Mutating a minibinder against UPF0301 protein EOO01_08335

The target is UPF0301 protein EOO01_08335 from Bacteroidota: MMEPDNGILLIADPFLKDSNFMRSVVLLARHNEEGSFGFVLNRLLDHTLDELLADLAGFPLPVYQGGPVQMDTVHYLHQFPELLPDSQLITDNIYWGGDFEILKEKIKSGEIDTSRIKFFLGYSGWEQGQLAVELEEKTWITAPCTREIVFETDVEETWKKSLKHLGGKYEMMIHFPIDPQLN

The starting binder, our first reference, is: FRAFFESQARYSKEEQEEPIEALREYLIRWYKVYGGYSQKEAEEKAEAYLKEFRREMAEWEKERNQ

This is the structural model for those sequences.
């Protein structure tokens, strides 16, 4: 498995039953000696962006649950750093953040390709050493991310497609039963 | 089970043994940790699951070869 780094996917092992992370895929936005944080890609919320931000009325963009930490904060991943000052590169034309007021202006003006941006409430965090322990316990499978997984894959397919891209024994995990007593 | 069988159809019988063993190991662990069973009980539960799995695989293979 790959070592954790910015732009690595954490794919939940099929054995994991934690309600926040069962069958989830996390994109690590930052990994360093002080810790890591990232966003769950495949947890769609019932609320849209305009329901959360009054000045974006009329723009019902989907919002995802990035993780349980600070769910009162909106984050975004996108592919257009030329439009948003202060965007931070994660990997391979995937950026985090950037000037939020400019983003809102660009949304209203129609300059944003909404298929190239994804909005999150909250984030997933690991303190120093915590992710290393979870990887040793095989809680997560590591993989490189792709733009397809981040922006072009439905939430119901994200976990399966990530494993399918790895192939071999990982592809077979897609078929392991969540509860073998129920078939 | 059919989705599993279809995903494995391109592999030889020898190549199919490793995914099935991985499934057995997953089941035993599941029964021990979430089911609360002893190792012996977990092995028995996993084998019962795999017995039904193998029965359905044999029926699926017959249907594909007709």
């Amino acid at each position: 498995m790959m070592e954790p780094d910015n732009g690595i996917l954490l794919i939940a092992d099929p054995f994991l039953k934690d309600s926040n992370f069962m069958r989830s895929v996390v994109l690590l936005a930052r990994h360093n000696e002080e810790g890591s944080f990232g966003f769950v890609l495949n947890r769609l919320l019932d609320h849209t962006l305009d329901e959360l931000l009054a000045d974006l009325a009329g723009f019902p963009l989907p919002v995802y649950q990035g993780g349980p930490v600070q769910m009162d904060t909106v984050h975004y991943l996108h592919q257009f750093p030329e439009l948003l000052p202060d965007s931070q590169l994660i990997t391979d034309n995937i950026y985090w953040g950037g000037d939020f007021e400019i983003l809102k202006e660009k949304i209203k003006s129609g300059e944003i390709d909404t298929s190239r941006i994804k909005f999150f409430l909250g984030y997933s965090g690991w303190e120093q050493g915590q992710l290393a322990v979870e990887l040793e316990e095989k809680t997560w499978i590591t993989a490189p991310c792709t733009r397809e997984i981040v922006f072009e894959t439905d939430v119901e397919e994200t976990w399966k497609k990530s494993l399918k891209h790895l192939g071999g024994k990982y592809e077979m995990m897609i078929h392991f039963p969540i509860d073998p007593q129920l078939n | 089970f059919r989705a599993f069988f279809e995903s494995q159809a391109r592999y030889s019988k020898e190549e199919q043994e490793e995914p099935i063993e991985a499934l057995r190991e997953y089941l035993i662990r599941w029964y021990k940790v979430y089911g609360g069973y002893s190792q012996k009980e977990a092995e028995e539960k996993a084998e019962a699951y795999l017995k039904e799995f193998r029965r359905e695989m044999a029926e699926w293979e017959k249907e594909r070869n007709q």

Nothing here was measured; all structures and effects on binding are computed predictions.

What happens when the binder takes R10N in helix 1 and R29V in helix 2? The pair is predicted to weaken binding. In the reference, R10 forms a salt bridge with target E171 and R29 lies against target F15. Shorter, uncharged side chains may give up both contacts, but the variant cannot be placed reliably on the target.

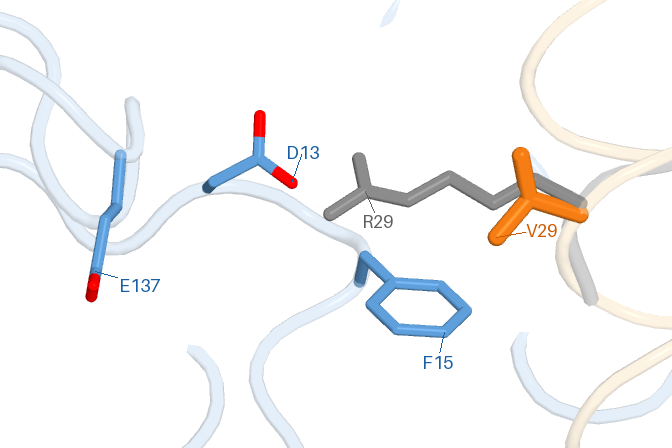
R29V near target D13, F15 and E137, with the old side chain gray, the new one orange and target residues blue. Each close-up shows one of several predicted models, with close polar atoms joined by dashes; the discussion ignores those that don't recur across predictions.

How does P19G in helix 2 fare? The modelled interaction gets much stronger, and this variant becomes the reference. Proline rested on target M172, whereas glycine only grazes K169, M172 and F176. Helix 1 and the adjoining loop gain contacts: binder A3 meets target H175, F4 reaches F176, and Y11 hydrogen-bonds to the backbone of G168. Removing the proline ring probably lets the binder settle closer.

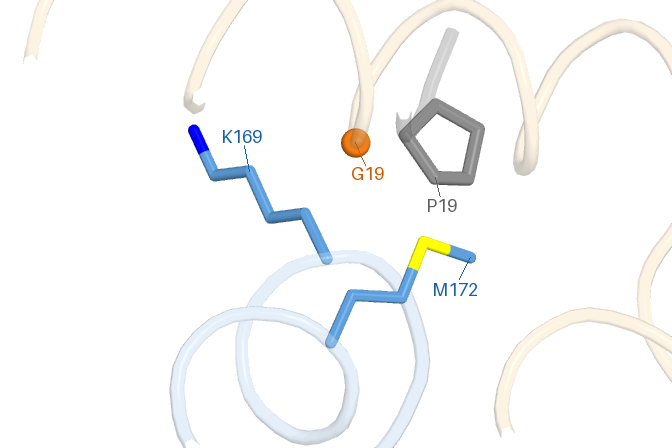
P19G beside target K169 and M172.

What about F4G in helix 1 with A22V in helix 2? Together they are predicted to be very damaging. Binder F4 covered target M172, H175 and F176, but glycine only brushes H175, which also loses its contact with binder A3. V22 adds packing against target K169 and F176, apparently too little to replace the ring, though neither mutation is tested alone.

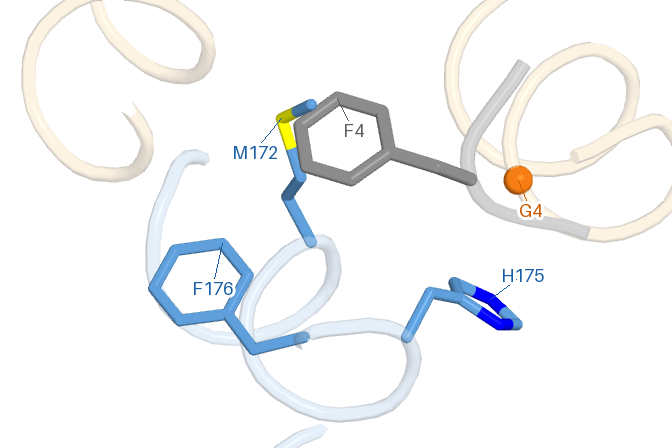
F4G with target M172, H175 and F176.

What does L23K do in helix 2? It is predicted to weaken binding greatly. Leucine sat against target F176, and the variant has no dependable bound structure. A charged side chain is probably a poor partner for that hydrophobic ring.

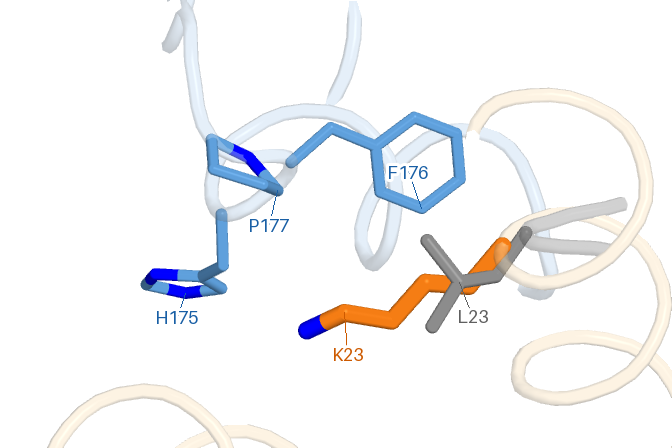
L23K near target H175, F176 and P177.

Suppose helix 2 takes E15R and Y34L instead? The modelled interaction gets far weaker. Binder E15 hardly reached target M172, and arginine finds no lasting partner. Leucine keeps Y34's packing on target F15 but loses the hydrogen bond to its backbone and the contact with target K17. Those losses may outweigh a new salt bridge from binder R29 to target D13, although the charge reversal could also matter.

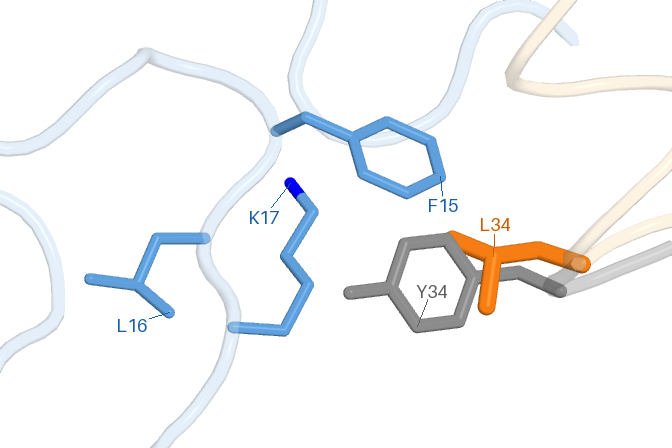
Y34L beside target F15, L16 and K17.

How does the binder respond to Y31N in helix 2? The mutation is predicted to be tolerated, with no clear gain, so the reference stands. Tyrosine leaned on target P180, while asparagine just skims Q181. The ring seems dispensable, perhaps because binder L27, W30 and Y49 also cover that proline.

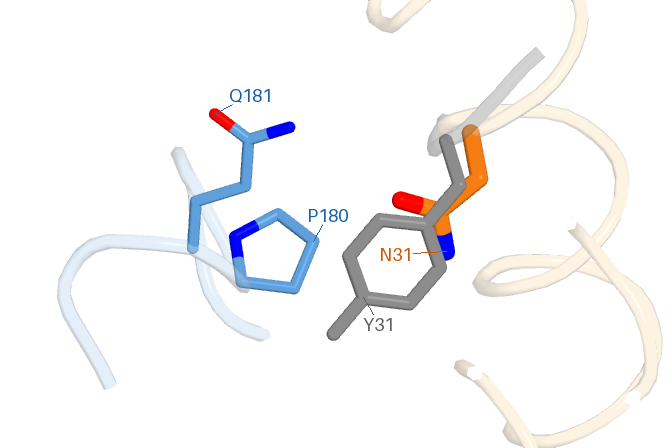
Y31N with target P180 and Q181.

What follows from F4L in helix 1 and W30F in helix 2? The pair is predicted to weaken binding. Leucine still touches target M172 and H175 but misses F176. Phenylalanine keeps the packing on target D179, P180 and Q181 but, lacking the indole NH, cannot hydrogen-bond to the I178 backbone. Binder Y34 also loses its bond to target F15. Which loss matters is unresolved.

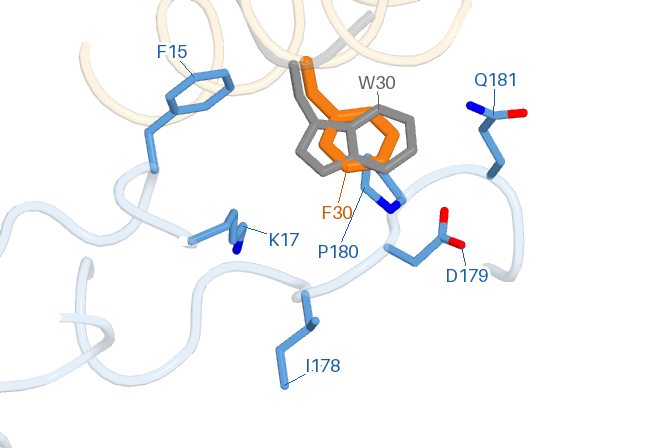
W30F near target I178, D179, P180 and Q181.

And if F4G is paired with L23I? The modelled interaction becomes much weaker. Isoleucine preserves the contact with target F176, but glycine gives up the ring's packing, and binder A3, Q8 and Y11 each lose an interaction, although others form. Both F4G variants fare badly, which points to the missing phenylalanine without isolating it.

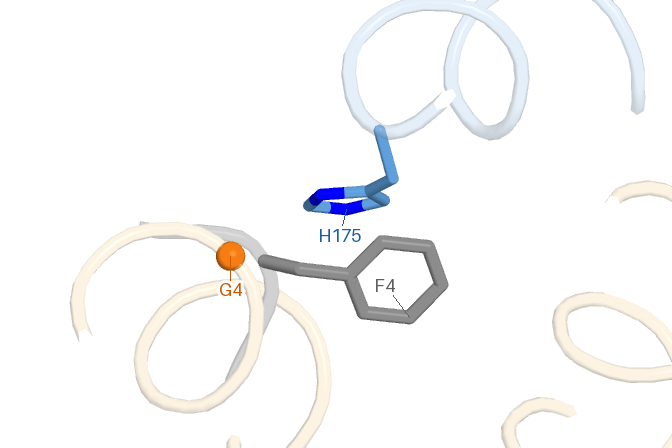
F4G near target H175, with the old binder laid onto the new pose.

What is the effect of A3E and Q8Y in helix 1? They are predicted to strengthen binding, and both enter the reference. The partners stay the same: target H175 for binder position 3 and target M172 for position 8. An aromatic ring may suit methionine better, and glutamate may complement histidine, but the contacts alone do not explain the gain.

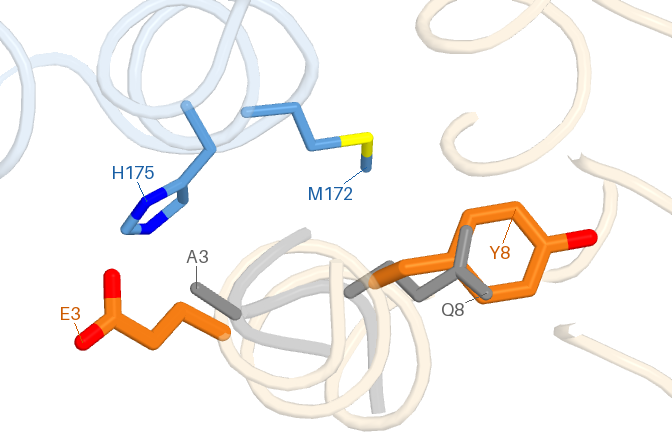
A3E and Q8Y with target M172 and H175.

How do E15W and W30A in helix 2 compare with this reference? They are predicted to be severely damaging. The new W15 touches target G168. Alanine retains only target P180, losing D179, Q181 and the backbone bond to I178. Binder R29 also loses a hydrogen bond to the target E137 backbone, and binder Y49 leaves P180. Added bulk at one site, lost bulk at the other, or both could be responsible.

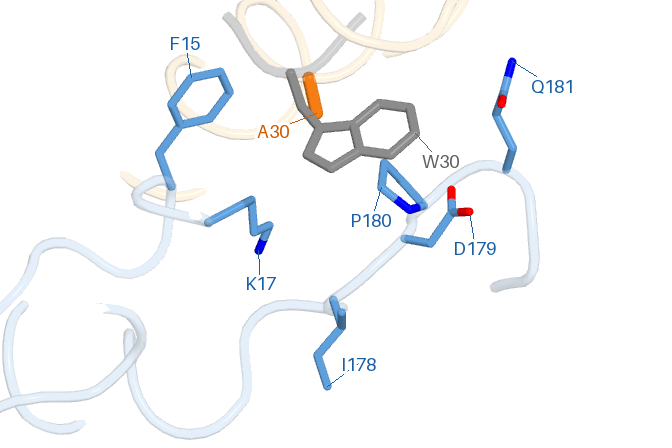
W30A beside target I178, D179, P180 and Q181.

What comes of S7V in helix 1? It is predicted to be advantageous and is carried forward. Serine lay against target E171; valine holds that contact and adds M172. Its branched, nonpolar side chain plausibly extends the hydrophobic cover that binder F4 and Y8 give this methionine.

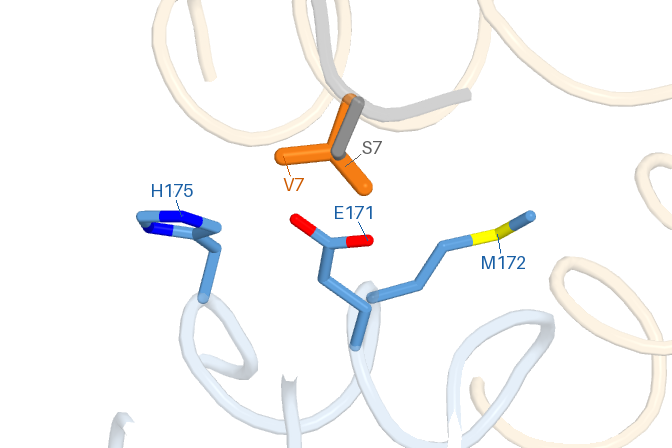
S7V with target E171, M172 and H175.

Do A9D in helix 1 and K13P in helix 2 alter the picture? Predicted binding is essentially unchanged, and neither is kept. Neither position has a steady target contact before or after, which probably explains why even a new charge and a proline pass unnoticed.

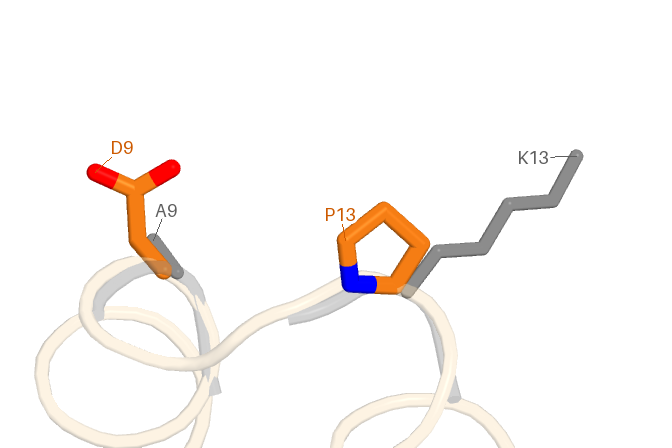
A9D and K13P, with no target residue close enough to draw.

Where does G19R in helix 2 lead? The modelled interaction gets far weaker. Arginine presses on target K169 and M172, which glycine scarcely touched, but binder F4 loses target F176 and binder Y11 loses its packing on target G167 and G168. The long side chain seems to wedge the surfaces apart, and its charge near K169 may add to the cost.

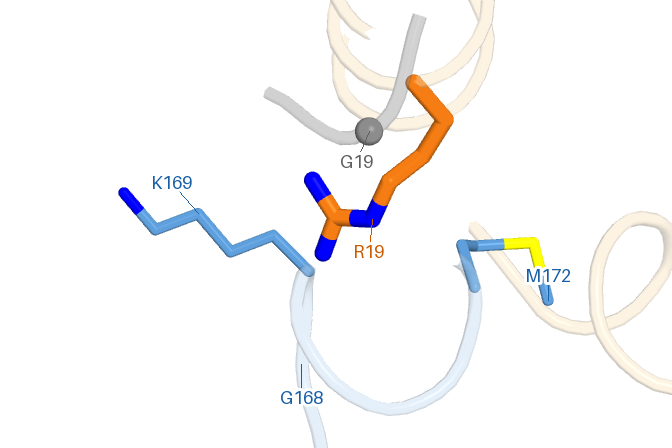
G19R among target G168, K169 and M172.

What if helix 2 carries R29W? This is predicted to weaken binding. Tryptophan still meets target F15 but lacks arginine's hydrogen bond to the E137 backbone. Binder V33 and Y34 both lose their hold on target F15, suggesting that the bulky ring disturbs its neighbours.

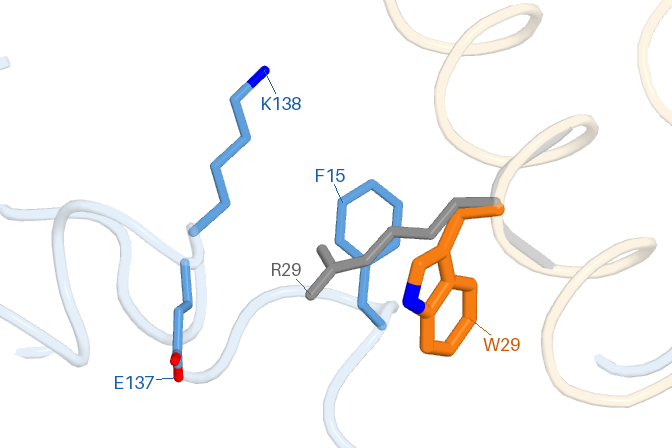
R29W near target F15, E137 and K138.

How does W30V fare on its own? It is predicted to be tolerated, leaving the reference in place. Valine keeps only target P180, giving up D179, Q181 and the I178 backbone bond, while binder Y26 gains a hydrogen bond to target K17, perhaps compensating. Tryptophan therefore appears replaceable, and the earlier setbacks with W30F and W30A may owe much to their companion mutations.

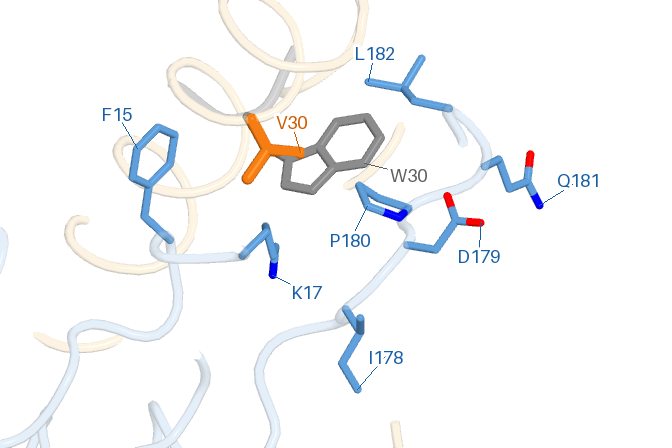
W30V with target K17, I178, D179, P180 and Q181.

What do E3A in helix 1 and G19M in helix 2 do together? The modelled interaction gets weaker. Alanine, like glutamate, touches target H175. Methionine lodges against target G168, K169 and M172, but binder Y11 loses target G167 and M172, and binder A22 loses target F176. This resembles the apparent crowding by G19R, though undoing A3E may contribute.

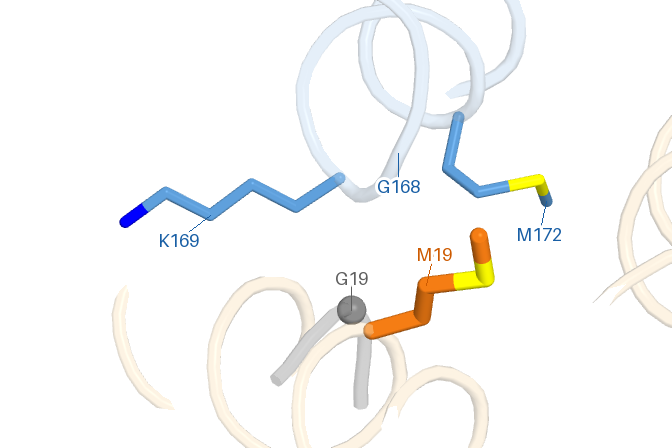
G19M beside target G168, K169 and M172.

The best design carries A3E, S7V, Q8Y and P19G, and is predicted to bind much more strongly than the start: FREFFEVYARYSKEEQEEGIEALREYLIRWYKVYGGYSQKEAEEKAEAYLKEFRREMAEWEKERNQ

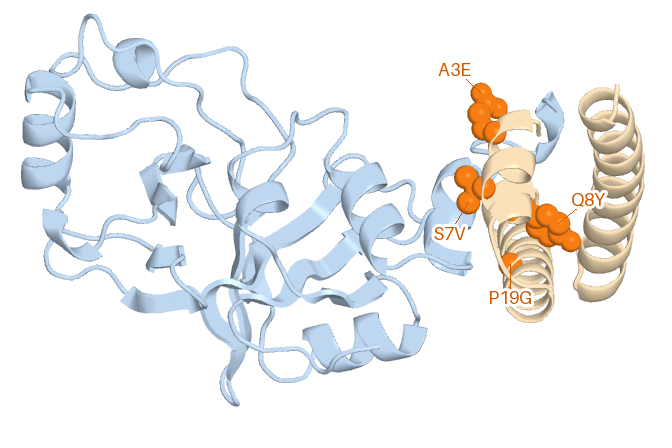
The final complex, with the target pale blue, the binder pale orange and side chains that differ from the start as orange spheres.

The predictions favor a binder that closely covers target M172, H175 and F176 with mostly nonpolar side chains: phenylalanine at binder position 4, valine at 7 and leucine at 23, with E3 and Y8 supported only as a pair. Glycine at 19 appears to make room for that fit, letting binder Y11 reach target G168. Binder R10 supplies a salt bridge to target E171, though its worth is never isolated.

Around target F15, the favored design keeps binder Y26, R29, V33 and Y34, with the tyrosines and arginine combining packing with hydrogen bonds to the target backbone. Binder positions 30 and 31, near target P180, are more forgiving, as are 9 and 13 away from the interface. The predictions argue against stripping the ring from position 4, placing lysine at 23 or tryptophan at 29, and filling the space at 19, where added contacts come at the expense of neighbouring ones.